Biochemist: How does a helical binder cover exposed hydrophobic strands while satisfying their backbone and the charged residues nearby? The target is the 50S ribosomal protein L7ae-like protein from Bacillota, and the binder is an 80-residue minibinder.

Target sequence: MIGDAERSKLQVGYKQAVRALNENKASKVFVAEDCDDHIKDGVSKIAMQSNTPVFFISTMKELGNMCKIEVGASCAVVLK

Starting binder: SEFEELKEKGVSLVRENFGLEVAILAGTYFMLLKMQNFKMALQYMEAVLEHIKGHPEKYKEIEEIMEKALKLAKEAAANQ

Predicted structure:
């Protein structure tokens, strides 16, 4: 899901994802299914409004692993 | 619930036969149904089915699961 070329454009976290989506700089966004509902609903709504592809990952642990960080992630964004 | 059972069955079946990336698309489909974003959910359903169309037996089984979930989600939306 996250290719080698995309890793240099990867940002992790709710604030980073929302900012990138609002500025139309997001190419895709990832959201963990087990994060807080307000994060999940907020990011997903903004992504849908901007026609940005969204991908739901089963857990914050798995999304963290995909981002190659030692902690869980609630969401992540790949910049255009 | 019947929706969550269909989600688990569908995502597991896709993961086992077609890998993690297609399973993420399937999981996203179910999450978008749960959020009642049917327009976007159908785009993900089409993406999953395109990925698996070369396997007619699994195609039929997965399509039936996804269509049942769609029907349940639409019925839930109509009852709000």

Structural biologist: All structures and binding outcomes here come from computation rather than measurement. Each variant is compared with the parent sequence, meaning the best design so far, and only an improvement replaces it.

Biochemist: What does G27R do, in the binder's second helix?

Structural biologist: It is predicted to stabilize the complex. Glycine makes no steady contact, whereas arginine forms a salt bridge with target Glu33 and lies against Phe56, Ile57 and Ser58. Its long stem and charged tip seem to suit a hydrophobic patch beside an acid. G27R joins the parent sequence.

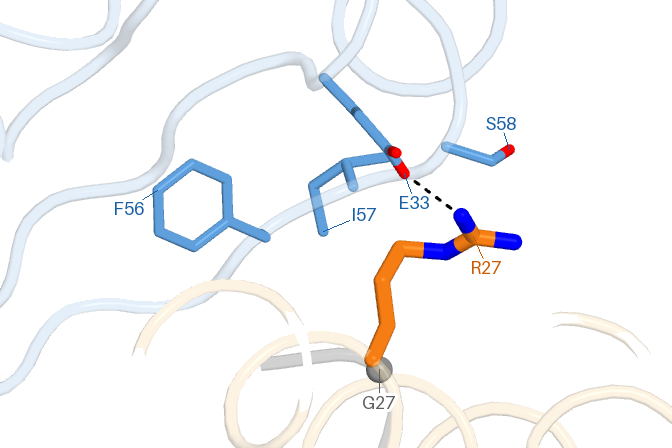
G27R near target Glu33, Phe56, Ile57 and Ser58, with the old side chain gray, the new one orange and target residues blue. Only one of the repeated predictions is pictured each time, with dashes for its possible hydrogen bonds; a bond that most other predictions lack is treated as absent in the text.

Biochemist: And an aromatic ring there, R27Y?

Structural biologist: That is predicted to destabilize the complex greatly. No reliable binding arrangement emerges, so the new contacts are unknown, but tyrosine cannot replace the salt bridge to target Glu33.

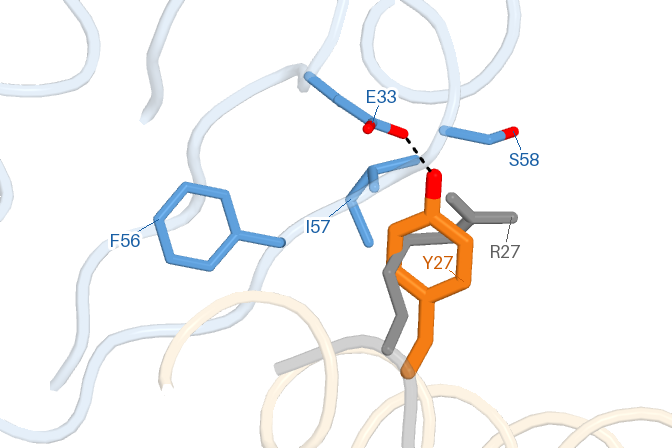
R27Y beside target Glu33, Phe56, Ile57 and Ser58.

Biochemist: What about M35T, further along that helix?

Structural biologist: The mutation is predicted to destabilize the complex. Methionine rests against target Ser44, Met48 and Phe56, while threonine only grazes Asp41. It is probably too short to cover this surface.

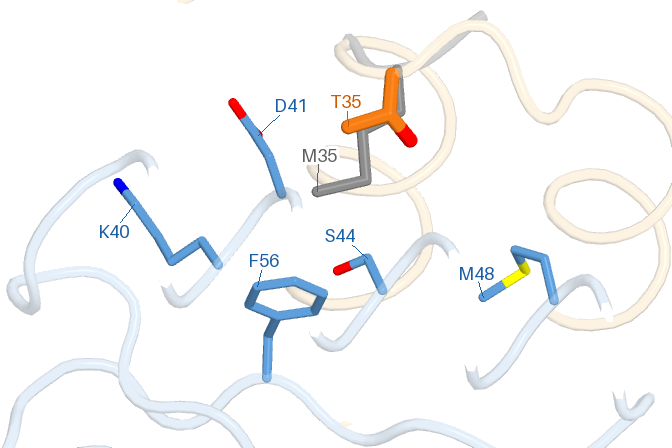
M35T with target Asp41, Ser44, Met48 and Phe56.

Biochemist: How does R27K fare?

Structural biologist: It is predicted to destabilize the complex. Lysine keeps the salt bridge to target Glu33 and the contacts with Phe56 and Ser58, but loses Ile57. Arginine's broad, flat tip apparently offers more than charge.

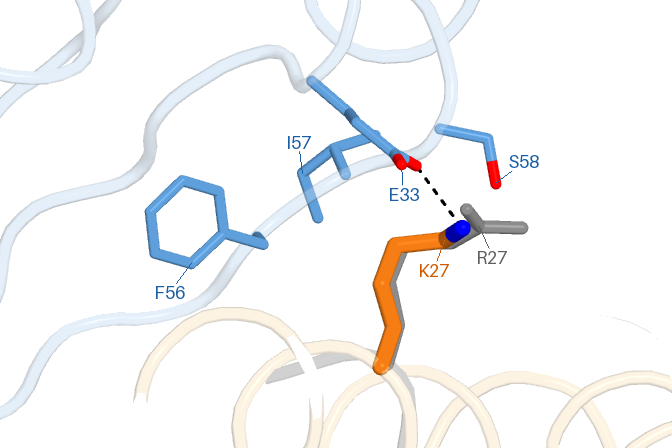
R27K with target Glu33, Phe56, Ile57 and Ser58.

Biochemist: And E21S, early in the second helix?

Structural biologist: A large destabilization is predicted. Glutamate lies against target Met1 and hydrogen-bonds to its backbone. Serine hardly reaches that residue, so the lost bond is a likely cause.

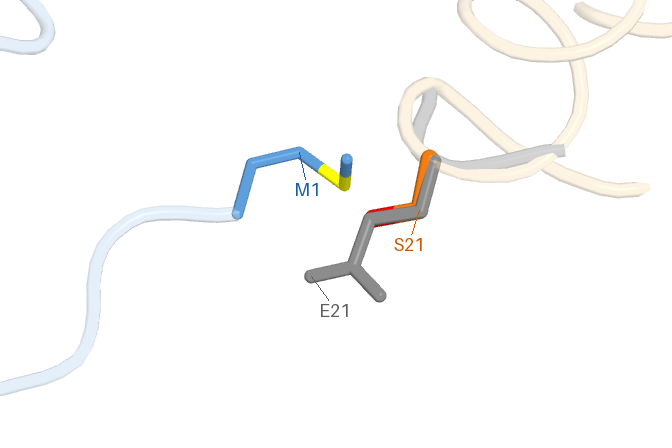
E21S next to target Met1.

Biochemist: What happens with T28L, in the middle of that helix?

Structural biologist: This variant is predicted to destabilize the complex severely. Threonine touches target Val54 and Phe56 and hydrogen-bonds to the Phe56 backbone. The variant cannot be placed with confidence, perhaps because leucine adds bulk and has no hydroxyl to offer the strand.

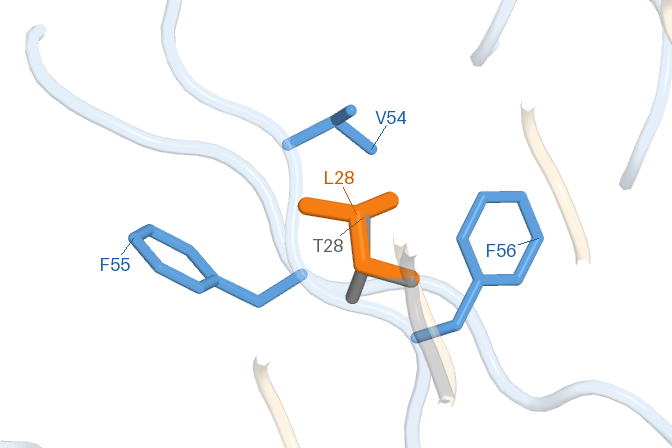
T28L laid onto the earlier design's pose, with target Val54, Phe55 and Phe56.

Biochemist: What about K7R, in the first helix?

Structural biologist: It is predicted to destabilize the complex strongly. Both lysine and arginine form a salt bridge with target Glu33, so the contacts do not explain the result.

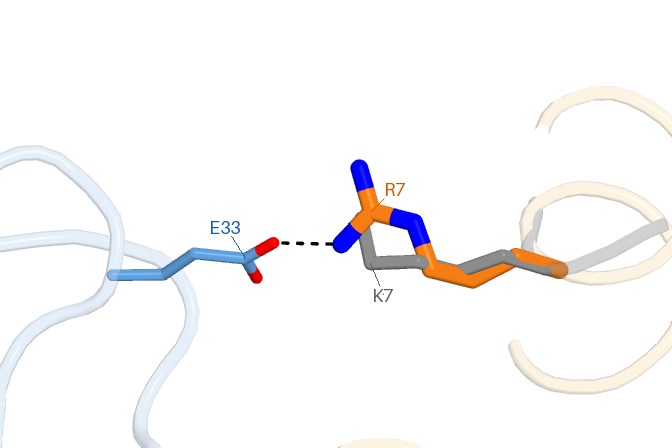
K7R beside target Glu33.

Biochemist: And L25N, back in the second helix?

Structural biologist: The prediction is a less stable complex. Leucine sits against target Phe55, which asparagine merely brushes, and a polar amide is probably a poorer partner for the ring. Elsewhere, binder Tyr44 gains contact with that ring and binder Arg15 pairs with target Glu62, but binder Glu4 approaches the like-charged target Glu33.

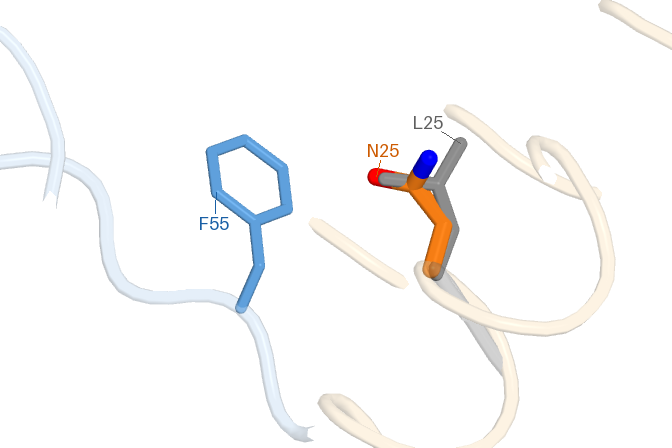
L25N next to target Phe55.

Biochemist: What does reversing a charge with E21K do?

Structural biologist: It is predicted to destabilize the complex greatly. Lysine still touches target Met1 but, like serine, lacks the backbone hydrogen bond, which suggests that the bond matters. Binder Ile24 also loses target Met1, and binder Met35 loses target Met48.

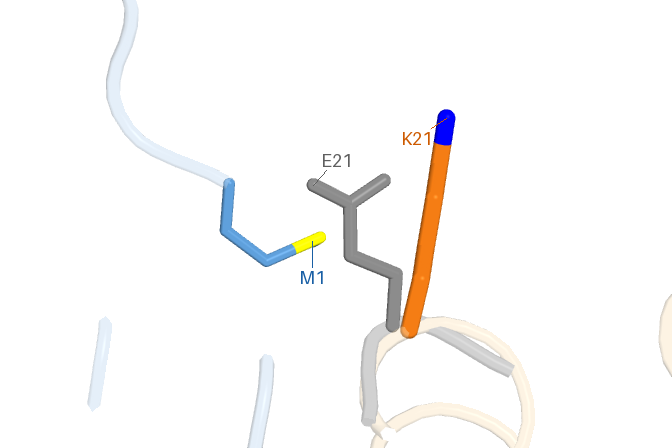
E21K beside target Met1.

Biochemist: How about M35Y?

Structural biologist: This mutation is predicted to stabilize the complex greatly. Tyrosine keeps methionine's contacts with target Ser44, Met48 and Phe56, and also touches and hydrogen-bonds to Asp41. A ring with a polar tip seems to match this mixed surface. Binder Arg15 also gains a salt bridge with target Glu62, and binder Ile24 reaches target Met66. The parent sequence now carries G27R+M35Y.

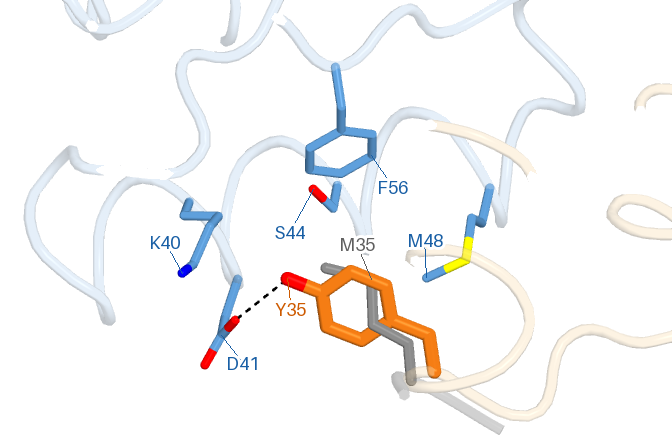
M35Y among target Asp41, Ser44, Met48 and Phe56.

Biochemist: And M31W, one helical turn back?

Structural biologist: Predicted stability stays about the same. Tryptophan retains methionine's contacts with target Glu33 and Phe56, adds a hydrogen bond to Glu33 and reaches Lys40. Other contacts shift both ways, and losses between binder Ile24 and target Met66, and binder Arg27 and target Ile57, may offset the gains. The parent sequence keeps Met31.

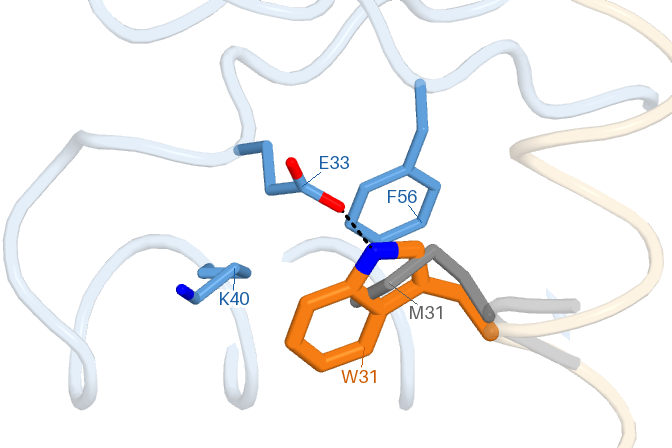
M31W with target Glu33, Lys40 and Phe56.

Biochemist: What about a polar residue there, M31Q?

Structural biologist: It is predicted to leave stability essentially unchanged, and is not kept. Glutamine touches target Phe56 but not Glu33, which binder Arg27 now lies against, and binder Tyr35 loses target Phe56. The position appears tolerant.

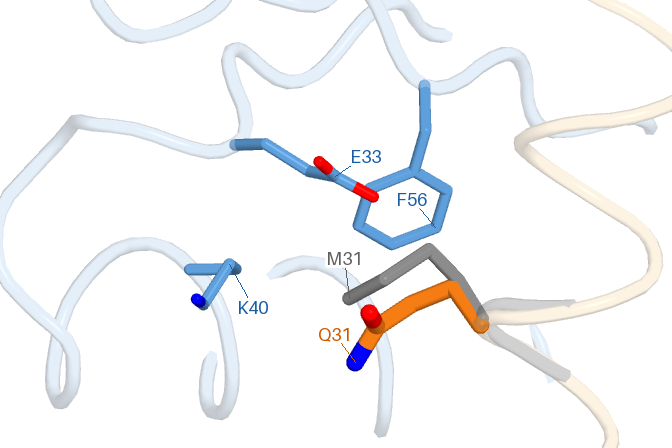
M31Q with target Glu33, Lys40 and Phe56.

Biochemist: What does R15K do, in the first helix?

Structural biologist: It is predicted neither to stabilize nor to destabilize the complex appreciably, so arginine stays. Lysine has no steady target contact, and binder Ile24 loses target Met66. Arginine's salt bridge to target Glu62 thus seems to contribute little.

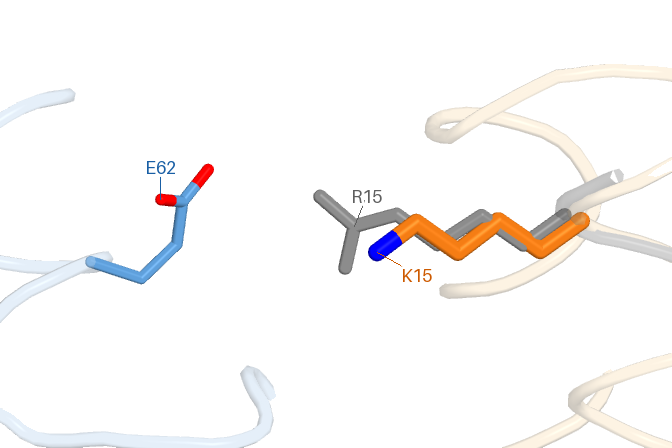
R15K near target Glu62.

Biochemist: And Y44M, in the third helix?

Structural biologist: The complex is predicted to be about as stable as before. Tyrosine's contact and backbone hydrogen bond with target Val54 give way to methionine's contact with Phe55, which may compensate. Binder Leu20 gains target Glu62, while binder Ile24 and Thr28 lose target Phe55 and Val54, respectively. The parent sequence keeps tyrosine.

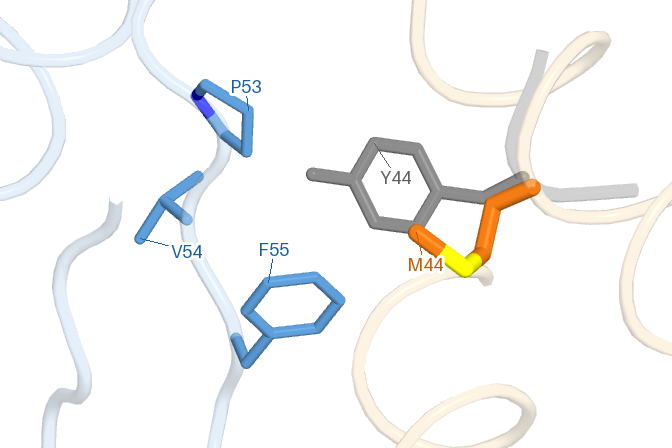
Y44M beside target Pro53, Val54 and Phe55.

Biochemist: How does Y35R compare?

Structural biologist: It is predicted to destabilize the complex sharply. Arginine forms salt bridges with target Asp37 and Asp41, but abandons Ser44, Met48 and Phe56 and lies against the positively charged Lys40. Among other shifts, binder Leu32 also loses target Met48. Lost hydrophobic cover and charge repulsion probably outweigh the new ion pairs.

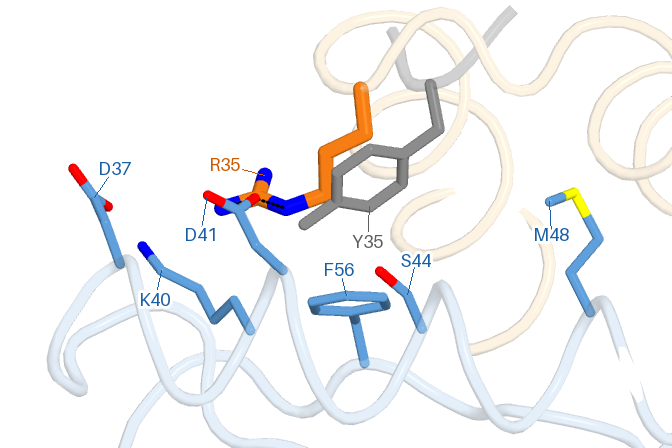
Y35R among target Asp37, Lys40, Asp41, Ser44, Met48 and Phe56.

Biochemist: What about T28W?

Structural biologist: A large destabilization is predicted, with no dependable bound structure. As with leucine, the likely trouble is a larger side chain that cannot reproduce threonine's hydrogen bond to the backbone of target Phe56.

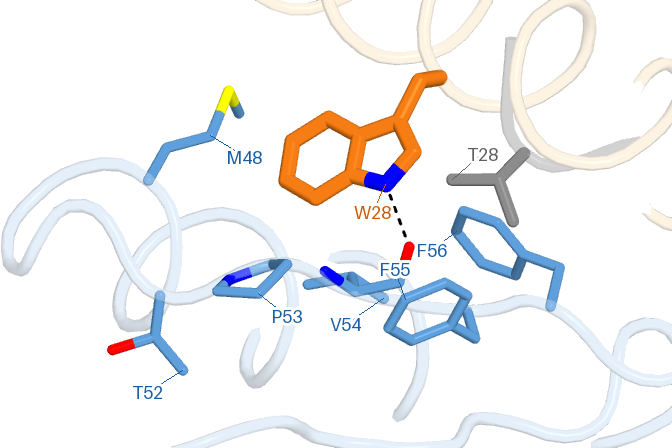
T28W with target Met48, Val54, Phe55 and Phe56.

Biochemist: And I24Y, in the second helix?

Structural biologist: This variant is predicted to destabilize the complex greatly. Tyrosine keeps isoleucine's contacts with target Met1, Ile57 and Met66 and adds a hydrogen bond to Glu62, but loses Phe55. The compact, branched isoleucine probably fits this hydrophobic spot better.

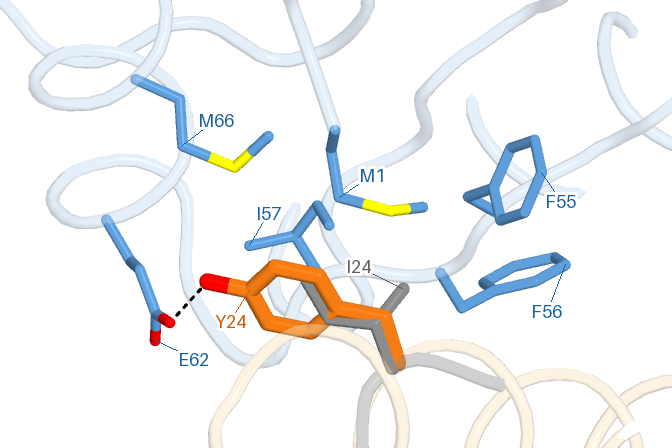
I24Y among target Met1, Phe55, Ile57, Glu62 and Met66.

Biochemist: Which design comes out best overall?

Structural biologist: The one carrying G27R+M35Y, which is predicted to stabilize the complex greatly relative to the start, with a confidently modelled interface.

Final binder: SEFEELKEKGVSLVRENFGLEVAILARTYFMLLKYQNFKMALQYMEAVLEHIKGHPEKYKEIEEIMEKALKLAKEAAANQ

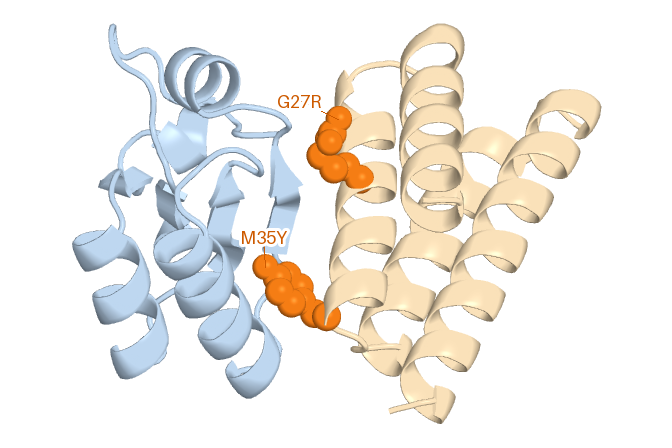
The whole final complex, with the target pale blue, the binder pale orange and the G27R+M35Y side chains as orange spheres.

Biochemist: So what does this target want from a binder?

Structural biologist: The predictions favor a helix that covers target Val54 through Ile57 and the neighboring Met48 while meeting polar groups along the way. On the binder, that means arginine at 27, pairing with target Glu33 as it lies along the strand, and tyrosine at 35, covering target Met48 and Phe56 while bonding to Asp41. They also favor binder Glu21 and the small Thr28 for hydrogen bonds to the target backbone, aliphatic Ile24 and Leu25 against target Phe55, and lysine at binder position 7, for unclear reasons. Binder positions 15, 31 and 44 tolerate the mutations tried.

They disfavor bulky replacements at 24 and 28, tyrosine or lysine at 27, a polar amide at 25, a short or positive side chain at 35, and losing the hydrogen bond at 21. A new polar contact appears to help most when the existing hydrophobic contacts survive.